Designing a nanobody against an Odoribacter splanchnicus GIN domain protein

The target was an auto-transporter adhesin head GIN domain-containing protein from Odoribacter splanchnicus, possibly just one domain of it: MKTILLILTLIITNEVYSQTFKVSDLKIYGLSDEETQKKKKDGLGAKIELIFYEKSVKVIIYEQNGEIDDEVVLDQDDKNKNRYVNIQKDARSTLKIELTLNTIINYIHSATLSTSWKKVDSYGRSYKEGSIDITLKRD

The starting binder was a 114-residue nanobody: QVQLQESGGGLVQAGGSLRLSCAASGSISSYGDVGWYRQAPGKQREFVAISDGPDPDLAGSVKGRFTISRDNAKNTVYLQMNSLEPEDTAVYYCNVFEAPKRYWGQGTQVTVSA

The two are predicted to dock like this:
């Protein structure tokens, strides 16, 4: 079992490009003033790691103590190779997570990580929506 | 981080009742939405009920039989299921959406026998 796992890990291991960023700015809409201030306080300067695969990226958000706060996998957009998206949708809600890379030549200078949400009532009207737009810069 | 613990699932005969509970750890802001979803074998996960919208809402297939309620002081959401039918058999999941994150419980099995 362990030997088979090791062999599969070595065979499946692709060249993975990893790059670390810091949160340099947050623009928040749709939350209370108290929640907005808390998320800005906790989020500014936070470490974010991007791990790139062939057609996806794993986004890892760290807490100040070095533990992982959150992680999500985004799929590369077919039309824009600098854009990665994860959309979670059901009958009453949509959660969209979008990463857009700002590259110069083959160098990622900065990025924008945008999370947006929308909830609808039984009449299809929005009753809760908002977004958090995070600017990522190299450290 | 919010952790969710469902309880109250089990085996019940058709026509019976069950009450599901979803207890959330930690604080959920006033913008946290709580809902119930279910997944029957071989089917996609489907919406059952939501609390914390302008009105509680239920999927058409369960209206009149199920009721959703929330106890904010206990940070707990309930799904009262009456007049259960075999087609209600599924794993029931609690969901909390506290922007920008969505949290899911482990699920609780509900089995309705003829």
């Amino acid at each position: 079992m362990k030997t088979i796992l090791l062999i599969l890990t070595l065979i499946i291991t692709n060249e993975v490009y990893s790059q670390t960023f810091k949160v340099s700015d947050l623009k928040i809409y749709g939350l209370s003033d108290e929640e907005t201030q808390k998320k800005k306080k906790d989020g500014l300067g936070a470490k974010i790691e991007l791990i790139f695969y062939e057609k996806s990226v794993k986004v890892i958000i760290y807490e100040q103590n070095g533990e992982i706060d959150d992680e999500v996998v985004l799929d590369q957009d077919d039309k824009n190779k600098n854009r990665y998206v994860n959309i979670q949708k059901d009958a009453r809600s949509t959660l969209k997570i979008e990463l857009t890379l700002n590259t110069i030549i083959n160098y990622i200078h900065s990025a924008t990580l945008s999370t947006s949400w929308k909830k609808v009532d039984s009449y299809g009207r929005s009753y809760k929506e908002g977004s958090i737009d995070i600017t990522l810069k190299r450290d | 981080q919010v952790q969710l613990q469902e309880s109250g699932g089990g085996l019940v005969q058709a026509g019976g009742s069950l009450r599901l509970s979803c207890a959330a750890s930690g604080s959920i802001s006033s913008y946290g939405d709580v809902g119930w979803y279910r997944q029957a074998p071989g089917k996609q996960r489907e919406f059952v009920a939501i609390s914390d919208g302008p009105d509680p809402d239920l999927a058409g297939s369960v209206k009149g039989r199920f009721t959703i309620s929330r106890d904010n002081a206990k940070n707990t959401v309930y799904l009262q299921m009456n007049s259960l039918e075999p087609e209600d058999t599924a794993v029931y999941y609690c969901n909390v959406f506290e922007a920008p994150k969505r949290y899911w419980g482990q699920g609780t099995q509900v089995t309705v026998s003829a």

The site lay mostly on strands. On the target, Leu95, Trp117 and Ile132 offered hydrophobic surface, Arg92, Lys119 and Lys128 positive charge, and Asp69, Asp70 and Asp90 negative charge. Numbering runs sequentially along each chain, without an antibody scheme.

Every structure and binding outcome here was computed, and none was measured. Each mutant was built from, and compared with, the best binder so far, the working design.

1. Y31M+F97V+A99M came out behind in the prediction. In the starting binder, Phe97 lay against target Leu95, Trp117 and Lys119, Ala99 touched Trp117, and Tyr31 met Glu35 and Lys128. The mutant had no reliable placement, so we can only suspect that valine was too small to replace the ring.

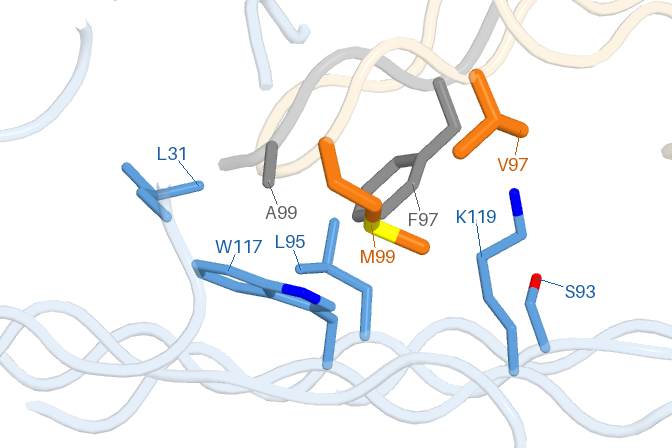
A99M and F97V near target Leu95, Trp117 and Lys119, with old side chains gray, new ones orange and target residues blue. Throughout, dashed lines are the polar contacts of just the one model drawn; the text follows the consensus of the predictions, so the two can differ.

2. For P54L+D57E+K101R, the predicted effect was negative. Binder Pro54 had rested on target Tyr127, while Asp57 and Lys101 formed salt bridges with target Arg92 and Asp69, respectively. Both charges were preserved, yet the model found no convincing complex, leaving the loss unexplained.

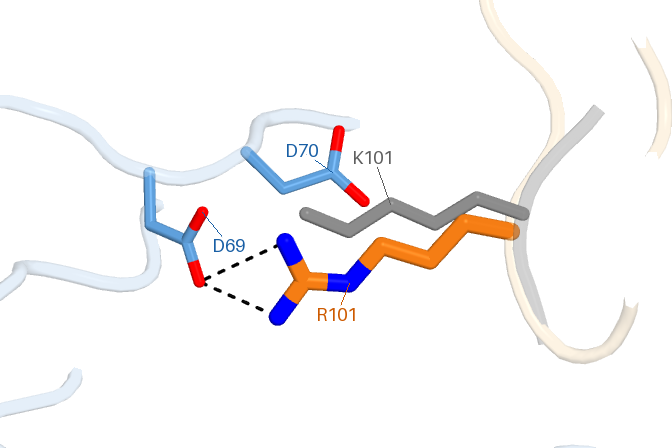
K101R beside target Asp69 and Asp70.

3. Y31D+D33N+R102F came out far ahead in the prediction and became the working design. Binder Arg102 had hydrogen-bonded to target Ser93, whereas Phe102 spread across Gln88, Lys89, Asp90, Ser93 and Leu95. Binder Asp31 took over the salt bridge to target Lys128 from position 33 and made a backbone hydrogen bond with Lys119, while the now neutral Asn33 bonded to target Ser93. The binder also shifted, bringing its Ile50 onto target Arg92. Broader packing and a relocated charge may both have helped.

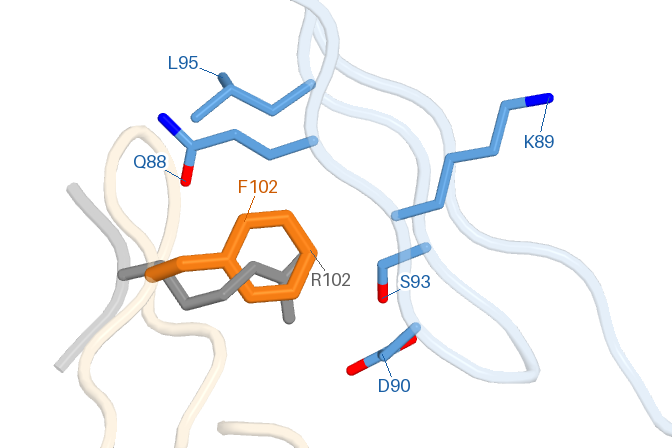
R102F against target Gln88, Lys89, Asp90, Ser93 and Leu95.

4. N33W+D55N+A99I was less likely to bind, by the model. The binder's Trp33 and Ile99 both touched target Trp117, but position 33 lost its hydrogen bond to Ser93, and position 55 let go of target Arg92 and Ser122. The binder moved, separating its Asp31 from target Lys119 and Lys128. The added bulk apparently did not repay the lost polar bonds.

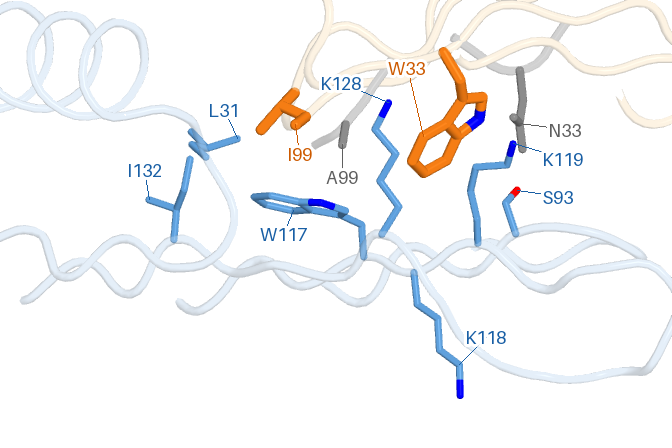
N33W and A99I near target Ser93, Trp117 and Lys119.

5. D55P+F97G+F102Y was computed to be strongly unfavorable, with no dependable pose. Binder Asp55 had bonded to target Arg92 and Ser122, and both phenylalanines had covered target Ser93 and Leu95. Glycine removed a whole ring from that patch, a plausible cause, though the proline or tyrosine could also have contributed.

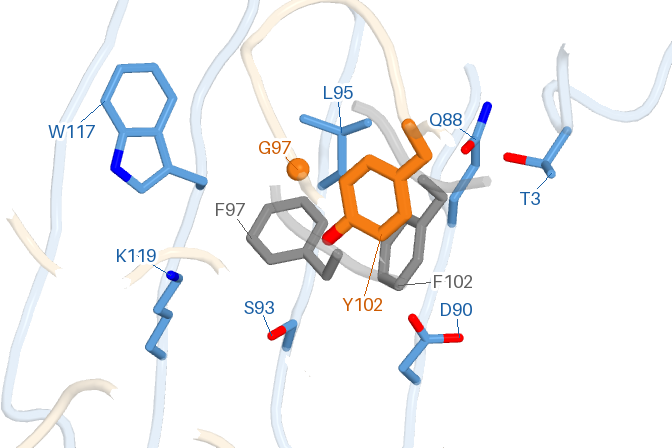
F102Y and F97G near target Asp90, Ser93, Leu95 and Trp117.

6. P54Y+D55L+N95K left predicted binding about level, and the working design stayed. Binder Tyr54 reached target Tyr127, and Lys95 exchanged the asparagine's hydrogen bond to target Asp90 for one to the Lys89 backbone. However, binder Leu55 gave up target Ser122, and Asp57 lost its salt bridge to Arg92. Gains and losses seemingly cancelled.

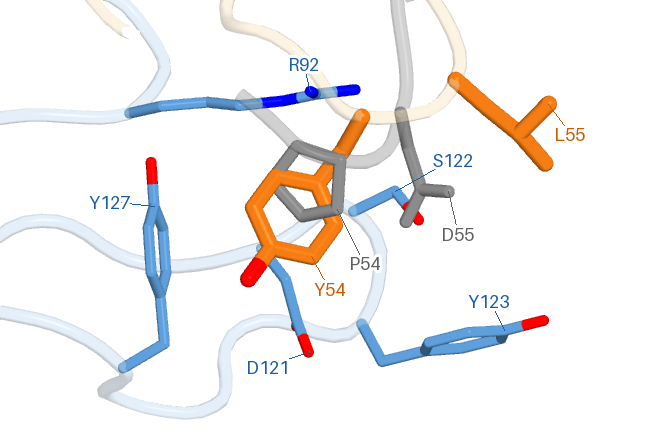
D55L and P54Y near target Arg92, Ser122 and Tyr127.

7. With V34M+P54I+D57E the predicted effect was positive, and this became the working design. Binder positions 34 and 54 made no lasting contact before or after, and Glu57 kept the salt bridge to target Arg92. The gains appeared elsewhere: binder Asn33 added hydrogen bonds to target Asp90 and Lys119, and Ile50 settled against Asp90. The benefit may have been indirect, and no single substitution could claim it.

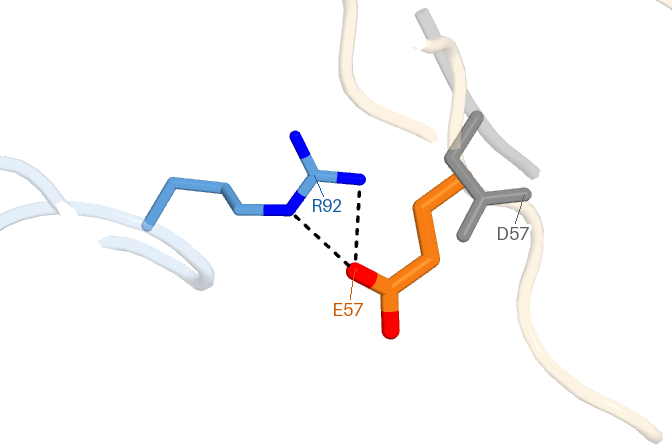
D57E beside target Arg92.

8. D31Y+N33D+F102R fell far behind in the prediction. It reversed mutant 3, removing the binder's Asp31 charge near target Lys128, its Asn33 amide by Asp90 and its Phe102 ring over Leu95. The model could not place it with confidence, supporting the value of those residues as a group.

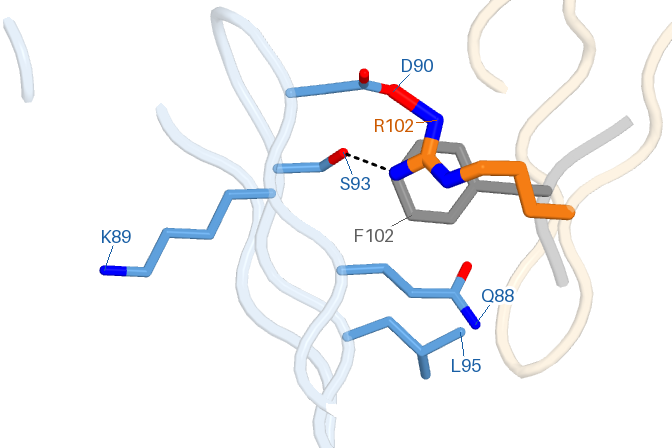
F102R near target Gln88, Lys89, Asp90 and Leu95.

9. The model made G32Q+N33E+F97H much less likely to bind and gave no trustworthy pose. Binder Gly32 had only grazed target Lys119, but Asn33 had bonded to Asp90, Ser93 and Lys119. Glutamate there might be repelled by target Asp90, and histidine is a more polar partner for Leu95 and Trp117 than phenylalanine.

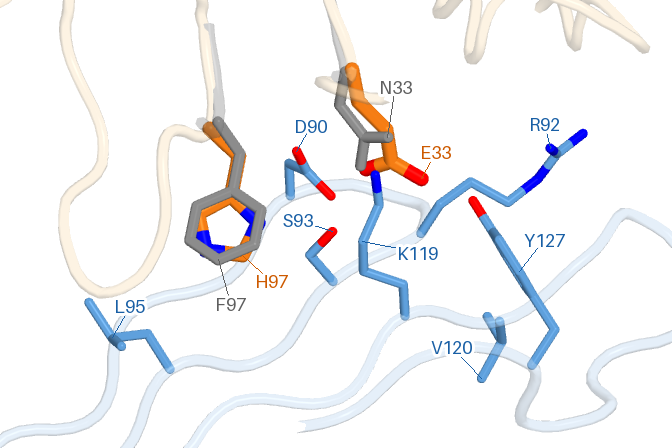
N33E and F97H, overlaid on the earlier pose, near target Asp90, Ser93, Leu95 and Lys119.

10. E57W+F97Y+F102H had a strongly negative predicted effect. It removed the acid that paired with target Arg92 and made both binder rings over target Leu95 more polar. No clear complex emerged, so either could be responsible, but keeping rings at those positions was not enough.

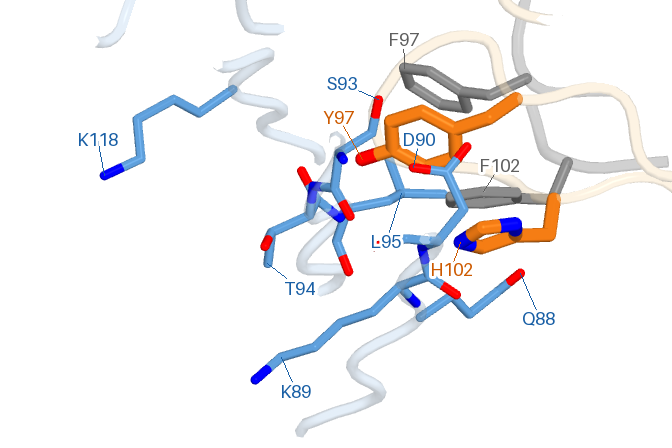
F97Y and F102H, overlaid on the earlier pose, near target Gln88, Asp90, Ser93 and Leu95.

11. G32E+I50H+F97N was also computed to be highly unfavorable, and its placement was uncertain. Binder Ile50 had lain along target Asp90, Ala91 and Arg92, and Phe97 against Leu95 and Trp117. Making both polar probably cost packing, while the part played by Glu32 was unclear.

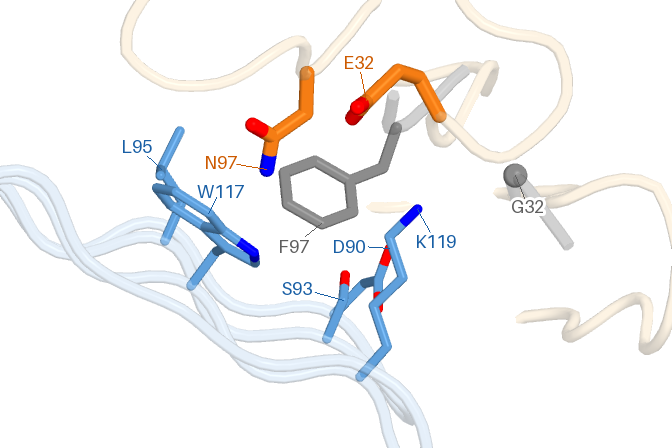
F97N and G32E near target Leu95, Trp117 and Lys119.

12. D52G+P56A+K101L trailed by a wide margin in the prediction. Binder position 52 lost its salt bridge to target Arg92, and position 101 lost its bridge to Asp70, while Ala56, like the proline, only brushed Arg92. Binder Asp55 picked up the arginine, but Asn33 and Ile50 came away from target Asp90. One new ion pair apparently could not cover these losses.

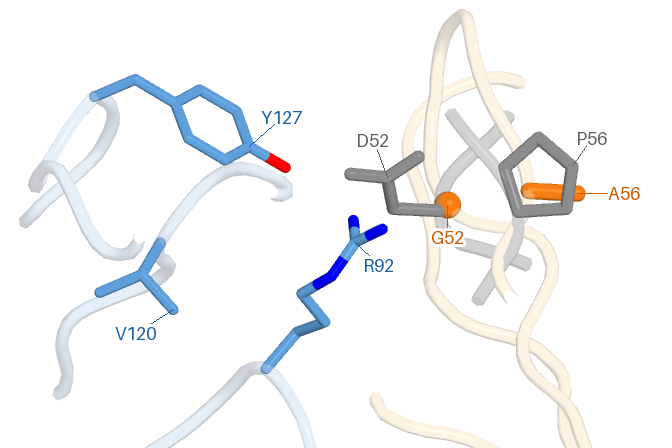
D52G and P56A near target Arg92 and Tyr127.

13. For D31E+N33W+D52T, the computed effect was sharply negative, and no pose was convincing. Binder position 31 kept the charge that had paired with target Lys128, but position 52 lost the one facing Arg92. As in mutant 4, tryptophan replaced the hydrogen-bonding amide of binder Asn33, making it a reasonable suspect.

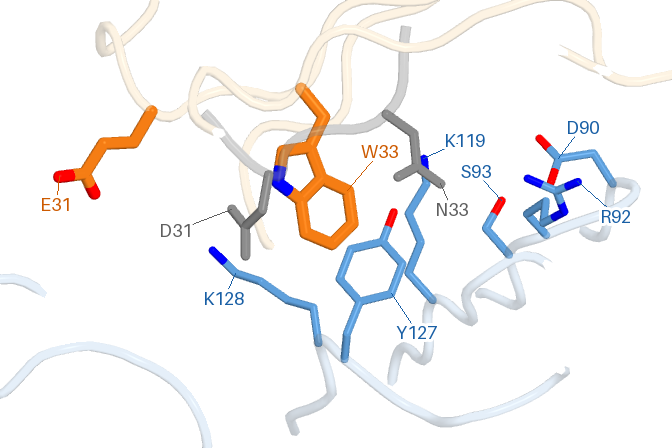
N33W and D31E near target Asp90, Ser93, Lys119 and Lys128.

14. N95D+F97G was far less likely to bind, by the model, which could not settle on a complex. Binder Asn95 had only skimmed target Asp90, and aspartate would put like charges together there. Glycine again stripped away the ring that covered target Leu95 and Trp117.

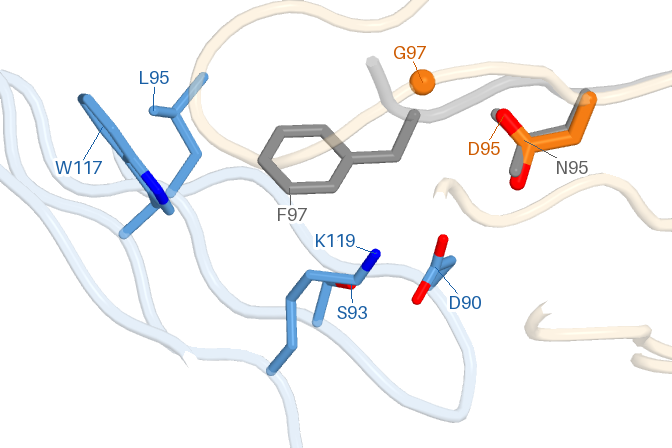
F97G and N95D, overlaid on the earlier pose, near target Asp90, Leu95 and Trp117.

15. D52T+G53E was computed to be favorable and became the working design. Where glycine had made no stable contact, binder Glu53 formed salt bridges with target Lys119 and Lys128, and both packed against and hydrogen-bonded to Tyr127. Binder Thr52 lost the salt bridge to target Arg92 but still touched it, and Asp55 took up that bridge. Binder Ile54 now met target Asp121 and Tyr127. An acid reaching both lysines seemed the likeliest benefit, although it was never tested alone.

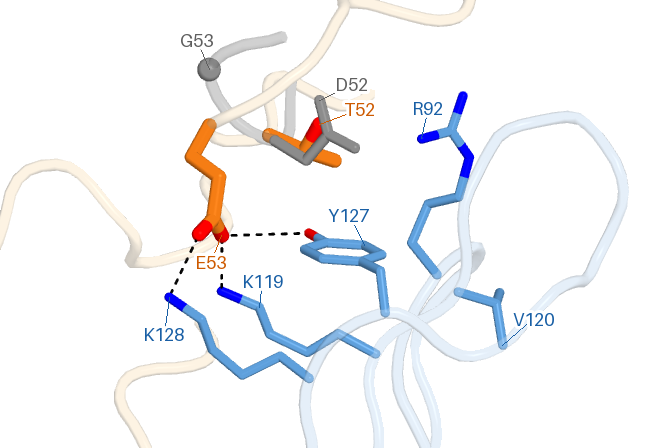
D52T and G53E near target Arg92, Lys119, Tyr127 and Lys128.

16. I50K+T52Y came out far behind in the prediction. Binder Lys50 gained a salt bridge to target Asp90 but gave up the isoleucine's contacts with Ala91 and Arg92. Tyr52 kept touching target Arg92 and bonded to the Ala91 backbone. Meanwhile, the binder's framework residues Tyr37 and Phe47 lost their hold on this stretch, suggesting that the larger side chains had displaced them.

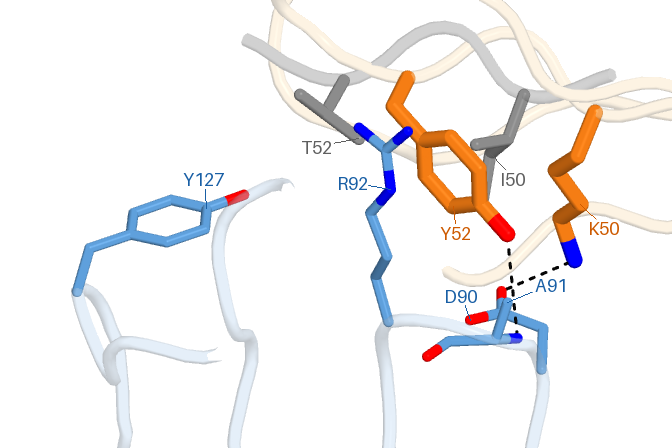
I50K and T52Y against target Asp90, Ala91 and Arg92.

17. The predicted effect of E53I+P56E+F97S was strongly negative. Binder Ile53 still touched target Tyr127 but lost the bridges to Lys119 and Lys128, and Glu56 found no partner. Binder Ser97 left target Leu95 and Trp117 to hydrogen-bond with Asp90 and Ser93, while Asn33 lost its own bonds to them. The serine thus seemed merely to take over existing bonds at the expense of packing.

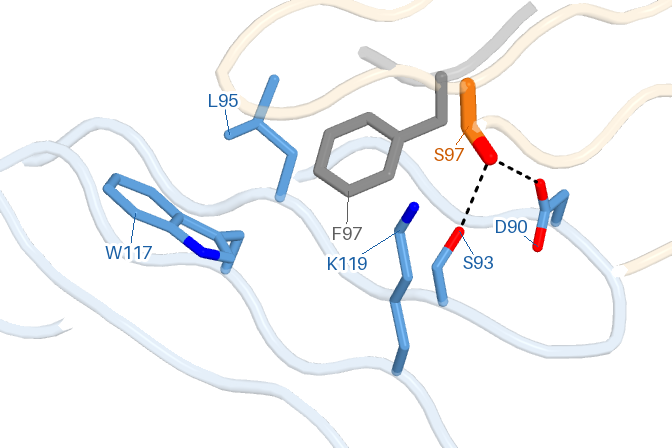
F97S near target Asp90, Ser93, Leu95 and Trp117.

18. I50K+E53T+I54Y was computed to be very unfavorable, with no credible pose. It took away the binder acid serving target Lys119 and Lys128, and replaced the isoleucines lying on target Asp90 to Arg92 and on Asp121 and Tyr127. Lost charge pairing and disturbed packing were both plausible causes.

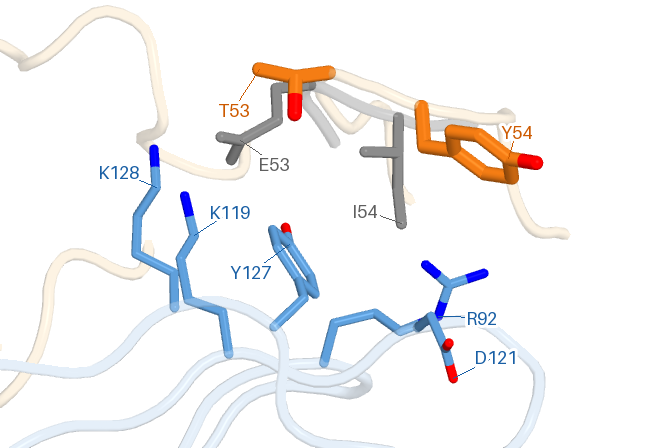
I54Y and E53T, overlaid on the earlier pose, near target Lys119, Asp121, Tyr127 and Lys128.

The best design overall was mutant 15, carrying Y31D+D33N+V34M+D52T+G53E+P54I+D57E+R102F. It came out far ahead of the start in the prediction, with a confidently modelled interface: QVQLQESGGGLVQAGGSLRLSCAASGSISSDGNMGWYRQAPGKQREFVAISTEIDPELAGSVKGRFTISRDNAKNTVYLQMNSLEPEDTAVYYCNVFEAPKFYWGQGTQVTVSA

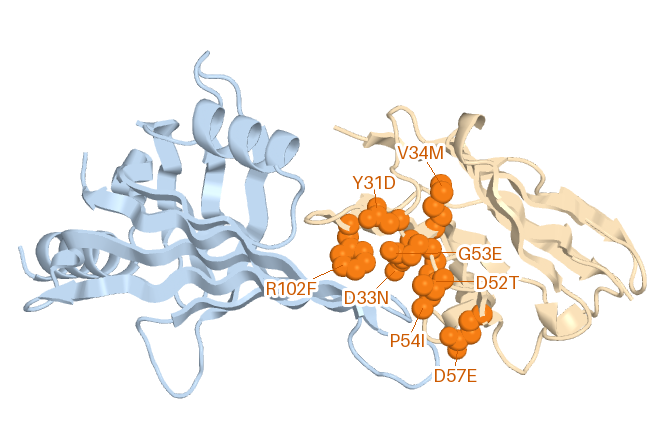
The whole final complex, with the target pale blue, the binder pale orange and side chains that differ from the start as orange spheres.

So what did this target want? Substitutions always came in groups, so these preferences are inferences. The predictions favored phenylalanine at binder positions 97 and 102, covering target Leu95 and its neighbors, with Ala99 and Pro100 on target Trp117. They favored binder acids at 31 and 53 for target Lys119 and Lys128, acids at 55 and 57 for Arg92, and lysine at 101 for Asp70. Binder position 33 was best served by a small neutral amide, and position 50 by isoleucine, alongside framework Tyr37 and Phe47.

The predictions disfavored replacing binder Phe97: every mutant that did so fell behind. They also argued against more polar side chains at binder positions 50 and 102, bulk or acid at 33, and new contacts gained at the cost of established ones.